Antibody Fv variants against an Actinomycetes plasmid stabilization protein

The target is a plasmid stabilization protein from Actinomycetes: MSYAIEITRPAEKFLDRLSKQQPSDAEAIEDTIEALASEPRPSGCTALKGYSGVWRVWVRGYRISYQVKDDKLIVLVLTISTRDDVYEVLRRYLGRR

The starting Fv, with its heavy chain (HC) and light chain (LC) each numbered sequentially: VH: QVQLQESGPGLVKPSETLSLTCTVSGFSINDYASHWVRQAPGKGLEWLGVIYQDRTTSYNTPFTSRLTISVDTSKNQFSLKLSSVTAADTAVYYCARSDMFSIDHWGQGTLVTVSS VL: EIVLTQSPDFQSVTPKEKVTITCRASQSISNPLHWYQQKPDQSPKLLIKHTSKLASGIPSRFSGSGSGTDFTLTINSLEAEDAATYYCQQLQHKLWTFGQGTKLEIK

Every structure and binding outcome described here comes from computation, and none has been measured in an experiment.

The first mutant is LC S30T, in CDR-L1. The starting design has no reliably modelled position on the target, so the serine has no contacts to describe. Predicted affinity increases. The complex now takes a defined shape, with the threonine hydrogen-bonded to target E39. Threonine keeps the hydroxyl of serine, and its branched side chain may hold that group more steadily toward the carboxylate. This mutant becomes the working design.

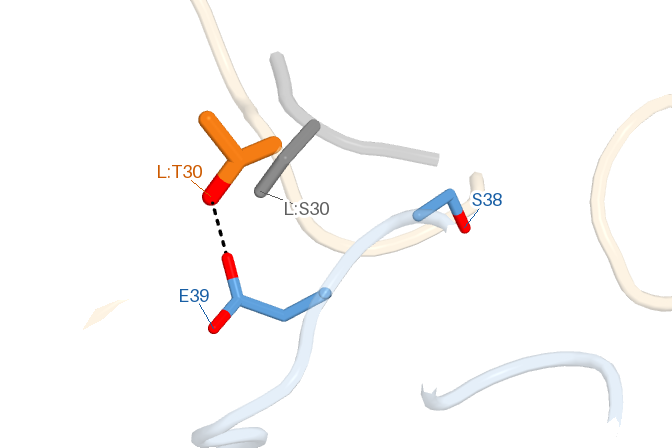
LC S30T is shown beside target S38 and E39, with the old side chain gray, the new one orange and the target residues blue. These views use one predicted model apiece and draw its polar contacts as dashes; some don't hold up in repeat predictions, and the text doesn't count them.

HC D31N removes the charge from a CDR-H1 aspartate that rests against target loop residues R60 and G61. Computed binding is essentially unchanged. The asparagine still touches target G61 but no longer R60, which suggests that the acid contributes little in this design despite the arginine nearby. The working design keeps its aspartate.

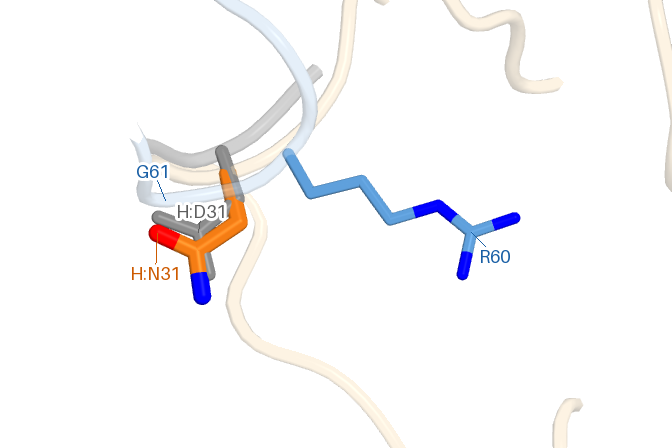
HC D31N is shown with target R60 and G61.

LC N31F puts an aromatic ring in CDR-L1, where the asparagine only grazes target E39, P42 and S43. The modelled interaction gets much weaker, and the Fv can no longer be placed with confidence. A light contact need not mean spare room: phenylalanine may be too bulky or too nonpolar beside this loop. The mutation is dropped.

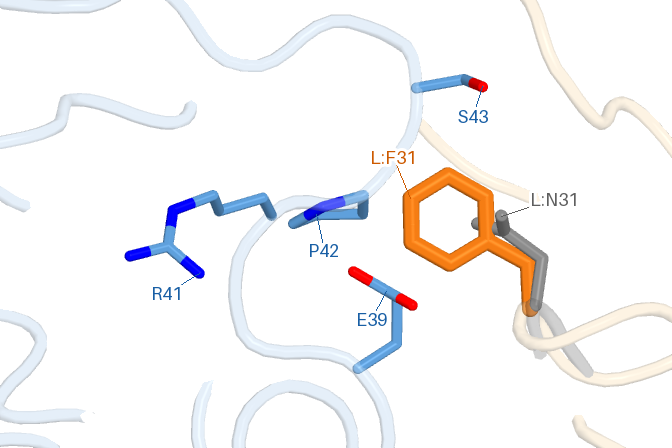
LC N31F is overlaid on the working design's pose, near target E39, R41, P42 and S43.

In CDR-L2, LC K53H replaces a lysine that forms salt bridges with D31 and E34 on a target helix. This mutant is predicted to bind far more weakly and has no dependable binding geometry. Histidine is shorter and mostly uncharged at neutral pH, so it probably cannot bridge these acids as lysine does.

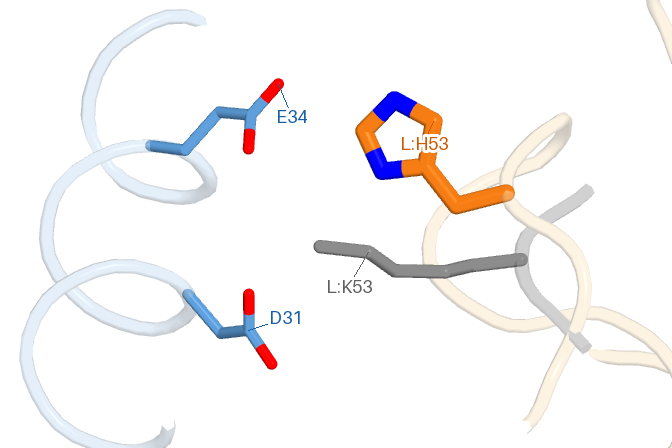
LC K53H is drawn with target D31 and E34.

LC K53T exchanges the same lysine, the partner of target D31 and E34, for a small polar residue. Predicted affinity decreases, though less steeply than with histidine, and the placement is again uncertain. Threonine has neither the charge nor the reach of lysine, which is the likely cause. The contacts do not explain why this loss is milder.

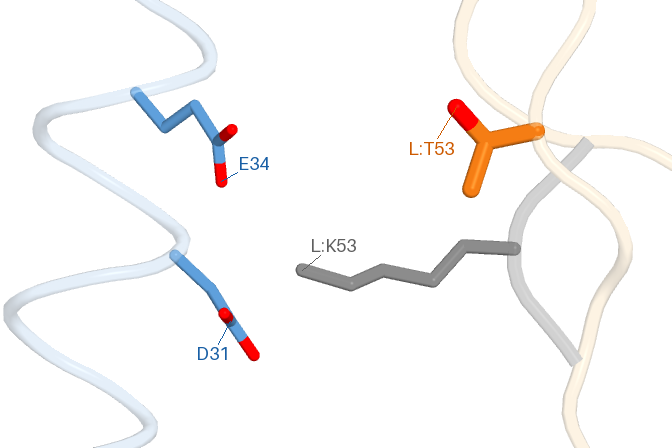
LC K53T appears beside target D31 and E34.

LC K53Y offers those two target acids a long side chain with a hydroxyl in place of the lysine's amine. Computed binding goes down sharply, with no well-defined complex. Length and a hydrogen-bond donor are apparently not enough. All three replacements give up a dependable positive charge, the simplest explanation for their losses, and LC K53 stays.

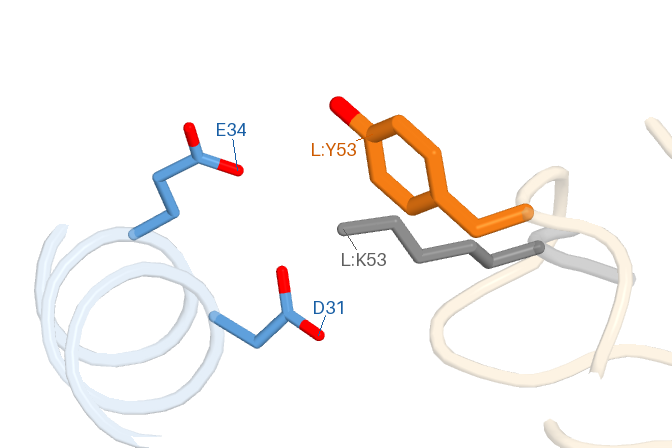
LC K53Y is shown with target D31 and E34.

HC F101Y adds a hydroxyl to the CDR-H3 ring that lies against target T32, A35 and P42. The modelled interaction gets stronger. Tyrosine keeps the same partners, while LC N31 now rests against target E39 and LC P32 against target A35. No hydrogen bond appears for the new hydroxyl, so the benefit may come from a closer seating of CDR-L1. The mutation joins LC S30T in the working design.

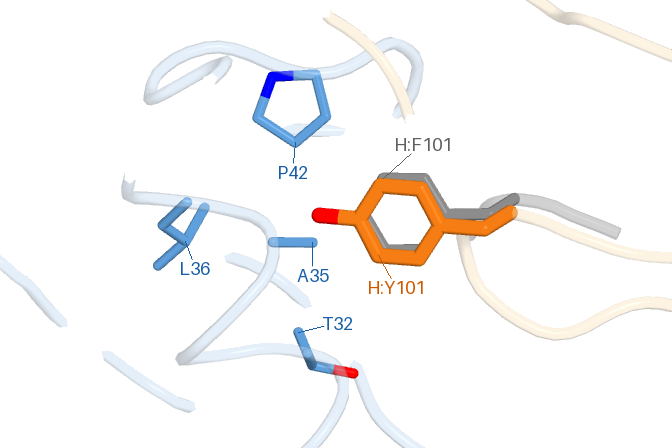
HC F101Y is drawn among target T32, A35, L36 and P42.

HC Y52L/LC N31K changes a CDR-H2 tyrosine that contacts target G44, together with the CDR-L1 asparagine now lying against target E39. Predicted affinity decreases greatly, and the pair is discarded. Although a lysine near a glutamate looks attractive, no trustworthy complex emerges to support that pairing. The earlier loss with LC N31F makes the asparagine a plausible weak point, but either mutation could be responsible.

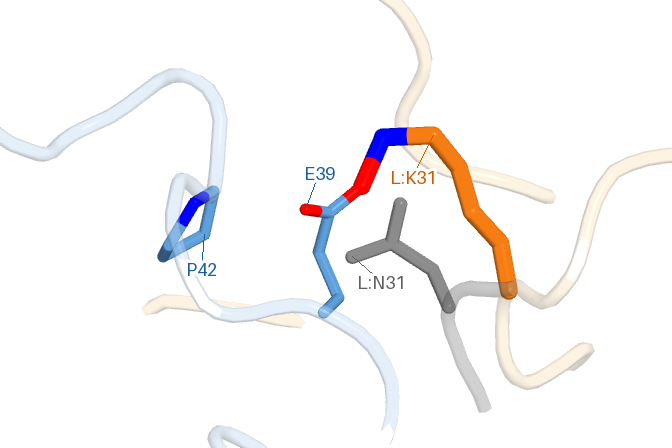
The LC N31K mutation of this pair is shown with target E39 and P42.

HC Y32I replaces the CDR-H1 tyrosine that leans on target R60. The mutant is predicted to bind much more weakly, and its position on the target is unresolved. An aromatic ring offers arginine a flat, electron-rich face, which a branched aliphatic side chain probably cannot replace. The tyrosine is retained.

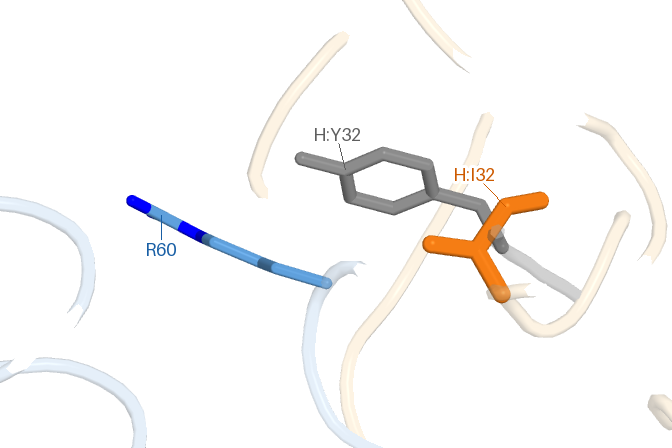
HC Y32I appears next to target R60.

HC Y101M trades the ring that covers target T32, A35 and P42 for a flexible, nonpolar chain. Computed binding goes down a long way, leaving no reliable arrangement to inspect. Both phenylalanine and tyrosine support a defined complex here, so this patch between helix and loop seems to favor a broad, rigid ring over hydrophobicity alone. HC Y101 stays.

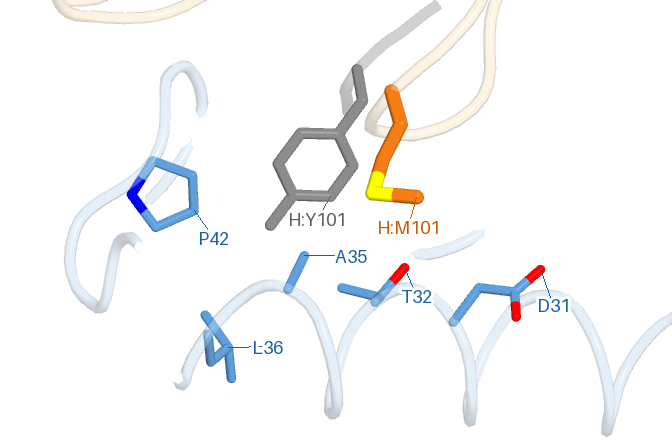
HC Y101M is shown with target D31, T32, A35, L36 and P42.

HC M100D/LC K53N alters the CDR-H3 methionine nestled among target P42, G44, V57 and W58, and the lysine paired with target D31 and E34. The modelled interaction gets far weaker, the Fv loses its defined position, and neither mutation is kept. Aspartate would be costly to bury on this largely nonpolar surface, and asparagine cannot form the salt bridges. Since replacing LC K53 alone already causes losses, the methionine's share is unknown.

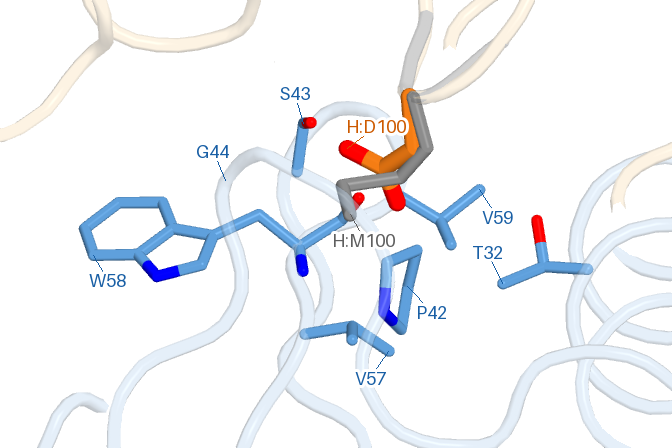
HC M100D is overlaid on the working design's pose, with target T32, P42, S43, G44, V57, W58 and V59.

LC H50N substitutes an amide for the CDR-L2 histidine that sits against target D31. A large decrease in predicted affinity follows, with no convincing placement of the Fv. Asparagine can mimic some of histidine's hydrogen bonding, so the loss may reflect the ring's size and shape against the helix. The working design is unchanged.

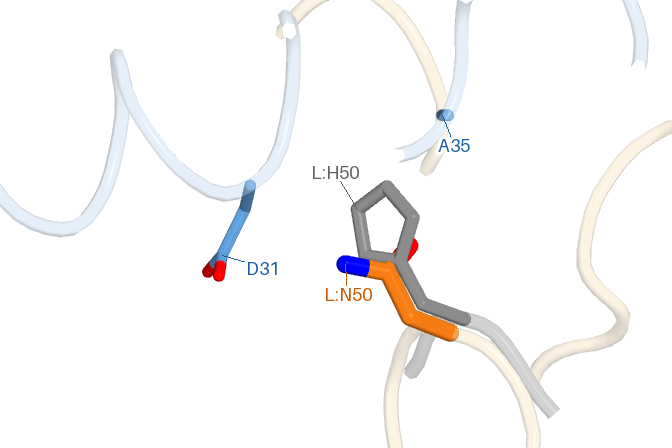
LC H50N is drawn beside target D31 and A35.

HC N30S shortens a CDR-H1 residue that makes only glancing contact with target W58. This mutant is predicted to bind more tightly. A backbone hydrogen bond now links the position to target R83, and neighboring HC D31 gains a salt bridge to the same arginine. The smaller side chain may let the loop settle toward it, giving a role to an aspartate that earlier seemed dispensable. HC N30S is carried forward.

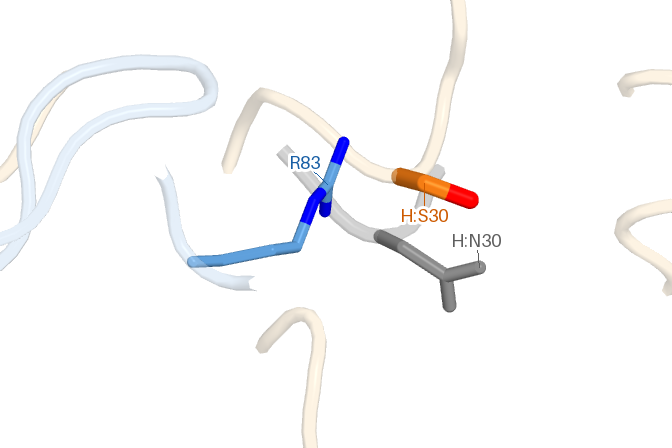
HC N30S is shown with target R83.

HC D31L/Y32L places leucines at adjacent CDR-H1 positions. The aspartate touches target R60 and pairs with target R83, while the tyrosine both lies against target R60 and hydrogen-bonds to it. Computed binding goes down steeply, and the pair is set aside. No stable geometry is predicted, plausibly because leucines offer these arginines no charge, hydroxyl or aromatic face. The two effects cannot be separated here.

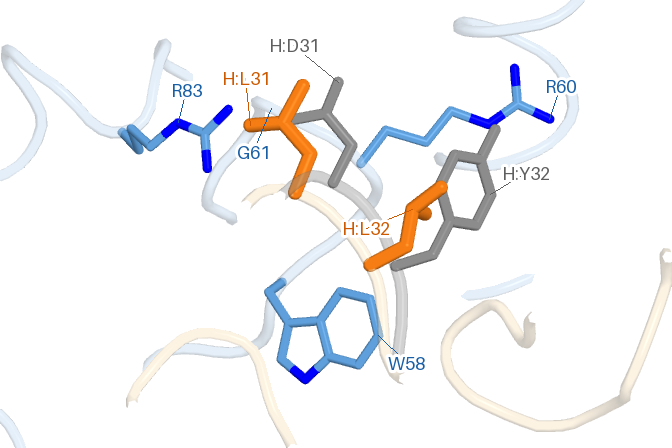
HC D31L/Y32L is overlaid on the working design's pose, near target W58, R60, G61 and R83.

In CDR-H3, HC D99V changes an aspartate that merely brushes target W58. Predicted affinity decreases markedly, and the complex becomes ill-defined. So faint a contact does not explain the loss. The aspartate may help shape the loop that presents HC M100 and Y101, and it remains in the working design.

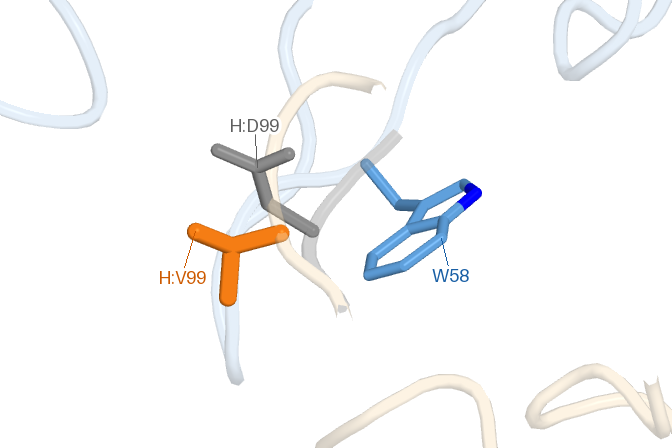
HC D99V is overlaid on the working design's pose, beside target W58.

HC Y32L/LC H93Q replaces the tyrosine that engages target R60 and a CDR-L3 histidine in faint contact with target S43. The modelled interaction gets much weaker, with no credible docking, and both mutations are dropped. Every mutant lacking HC Y32 fares badly, which points toward the missing tyrosine, although LC H93Q is not tested alone.

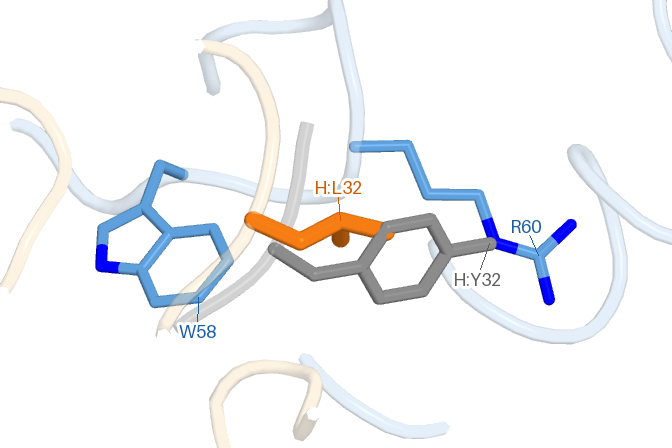
HC Y32L is overlaid on the working design's pose, with target W58 and R60.

HC Y52D/LC L91A shrinks the CDR-H2 tyrosine, which at this stage rests on target W58, and a CDR-L3 leucine that just reaches target S43. Computed binding goes up, and both mutations are kept. The aspartate only skims target W58, and the alanine has no persistent target contact. Elsewhere, HC Q53 gains hydrogen bonds to target R63 and the backbone of target R60, and framework residue LC K49 gains a salt bridge to target E27, while LC N31 loses its packing against target E39. Less bulk may let the Fv reseat, but neither mutation can be credited alone.

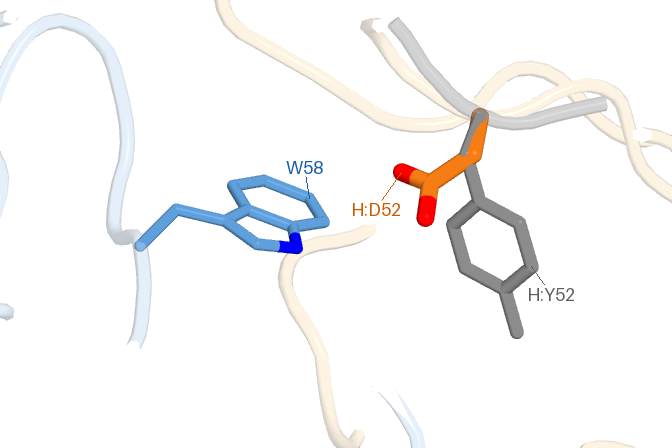
The HC Y52D mutation of this pair is shown with target W58.

The best design overall is this last mutant, which carries HC N30S/Y52D/F101Y and LC S30T/L91A. It has a confidently modelled interface and is predicted to bind far more tightly than the start.

Its sequence is: VH: QVQLQESGPGLVKPSETLSLTCTVSGFSISDYASHWVRQAPGKGLEWLGVIDQDRTTSYNTPFTSRLTISVDTSKNQFSLKLSSVTAADTAVYYCARSDMYSIDHWGQGTLVTVSS VL: EIVLTQSPDFQSVTPKEKVTITCRASQSITNPLHWYQQKPDQSPKLLIKHTSKLASGIPSRFSGSGSGTDFTLTINSLEAEDAATYYCQQAQHKLWTFGQGTKLEIK

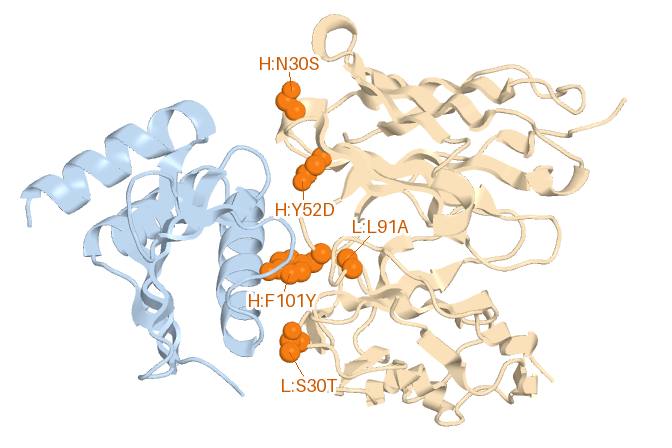
The whole final complex is shown with the target pale blue, the binder pale orange and the side chains that differ from the start as orange spheres.

The predictions favor a binder that meets the target's acidic helix with positive charge. LC K53 pairs with target D31 and E34, LC K49 pairs with target E27 and D31, and the ring of LC H50 rests on target D31. The nonpolar surface nearby suits an aromatic residue at HC 101, preferably tyrosine, over target T32 and A35. HC M100 covers target P42, G44, V57 and W58, though the case for it, as for LC K49, rests mainly on modelled contacts.

Around the target's arginines, the predictions favor tyrosine at HC 32 against R60, a small serine at HC 30 with an acid at HC 31 toward R83, and hydrogen bonds from HC Q53 to R60 and R63. HC R97 lies close to target R60, a possible repulsion that remains untested. Threonine is preferred to serine at LC 30, by target S38 and E39, while LC H93 and K94 hold target S43 through backbone hydrogen bonds. Smaller residues at HC 52 and LC 91 are favored as the aspartate and alanine pair.

The predictions argue against neutralizing LC K53, replacing the rings at HC 32 and HC 101 with aliphatic chains, or trading LC H50 for asparagine. They also discourage a bulky residue at LC 31 and valine at HC 99, where side chains that seem to have little contact with the target are costly to replace.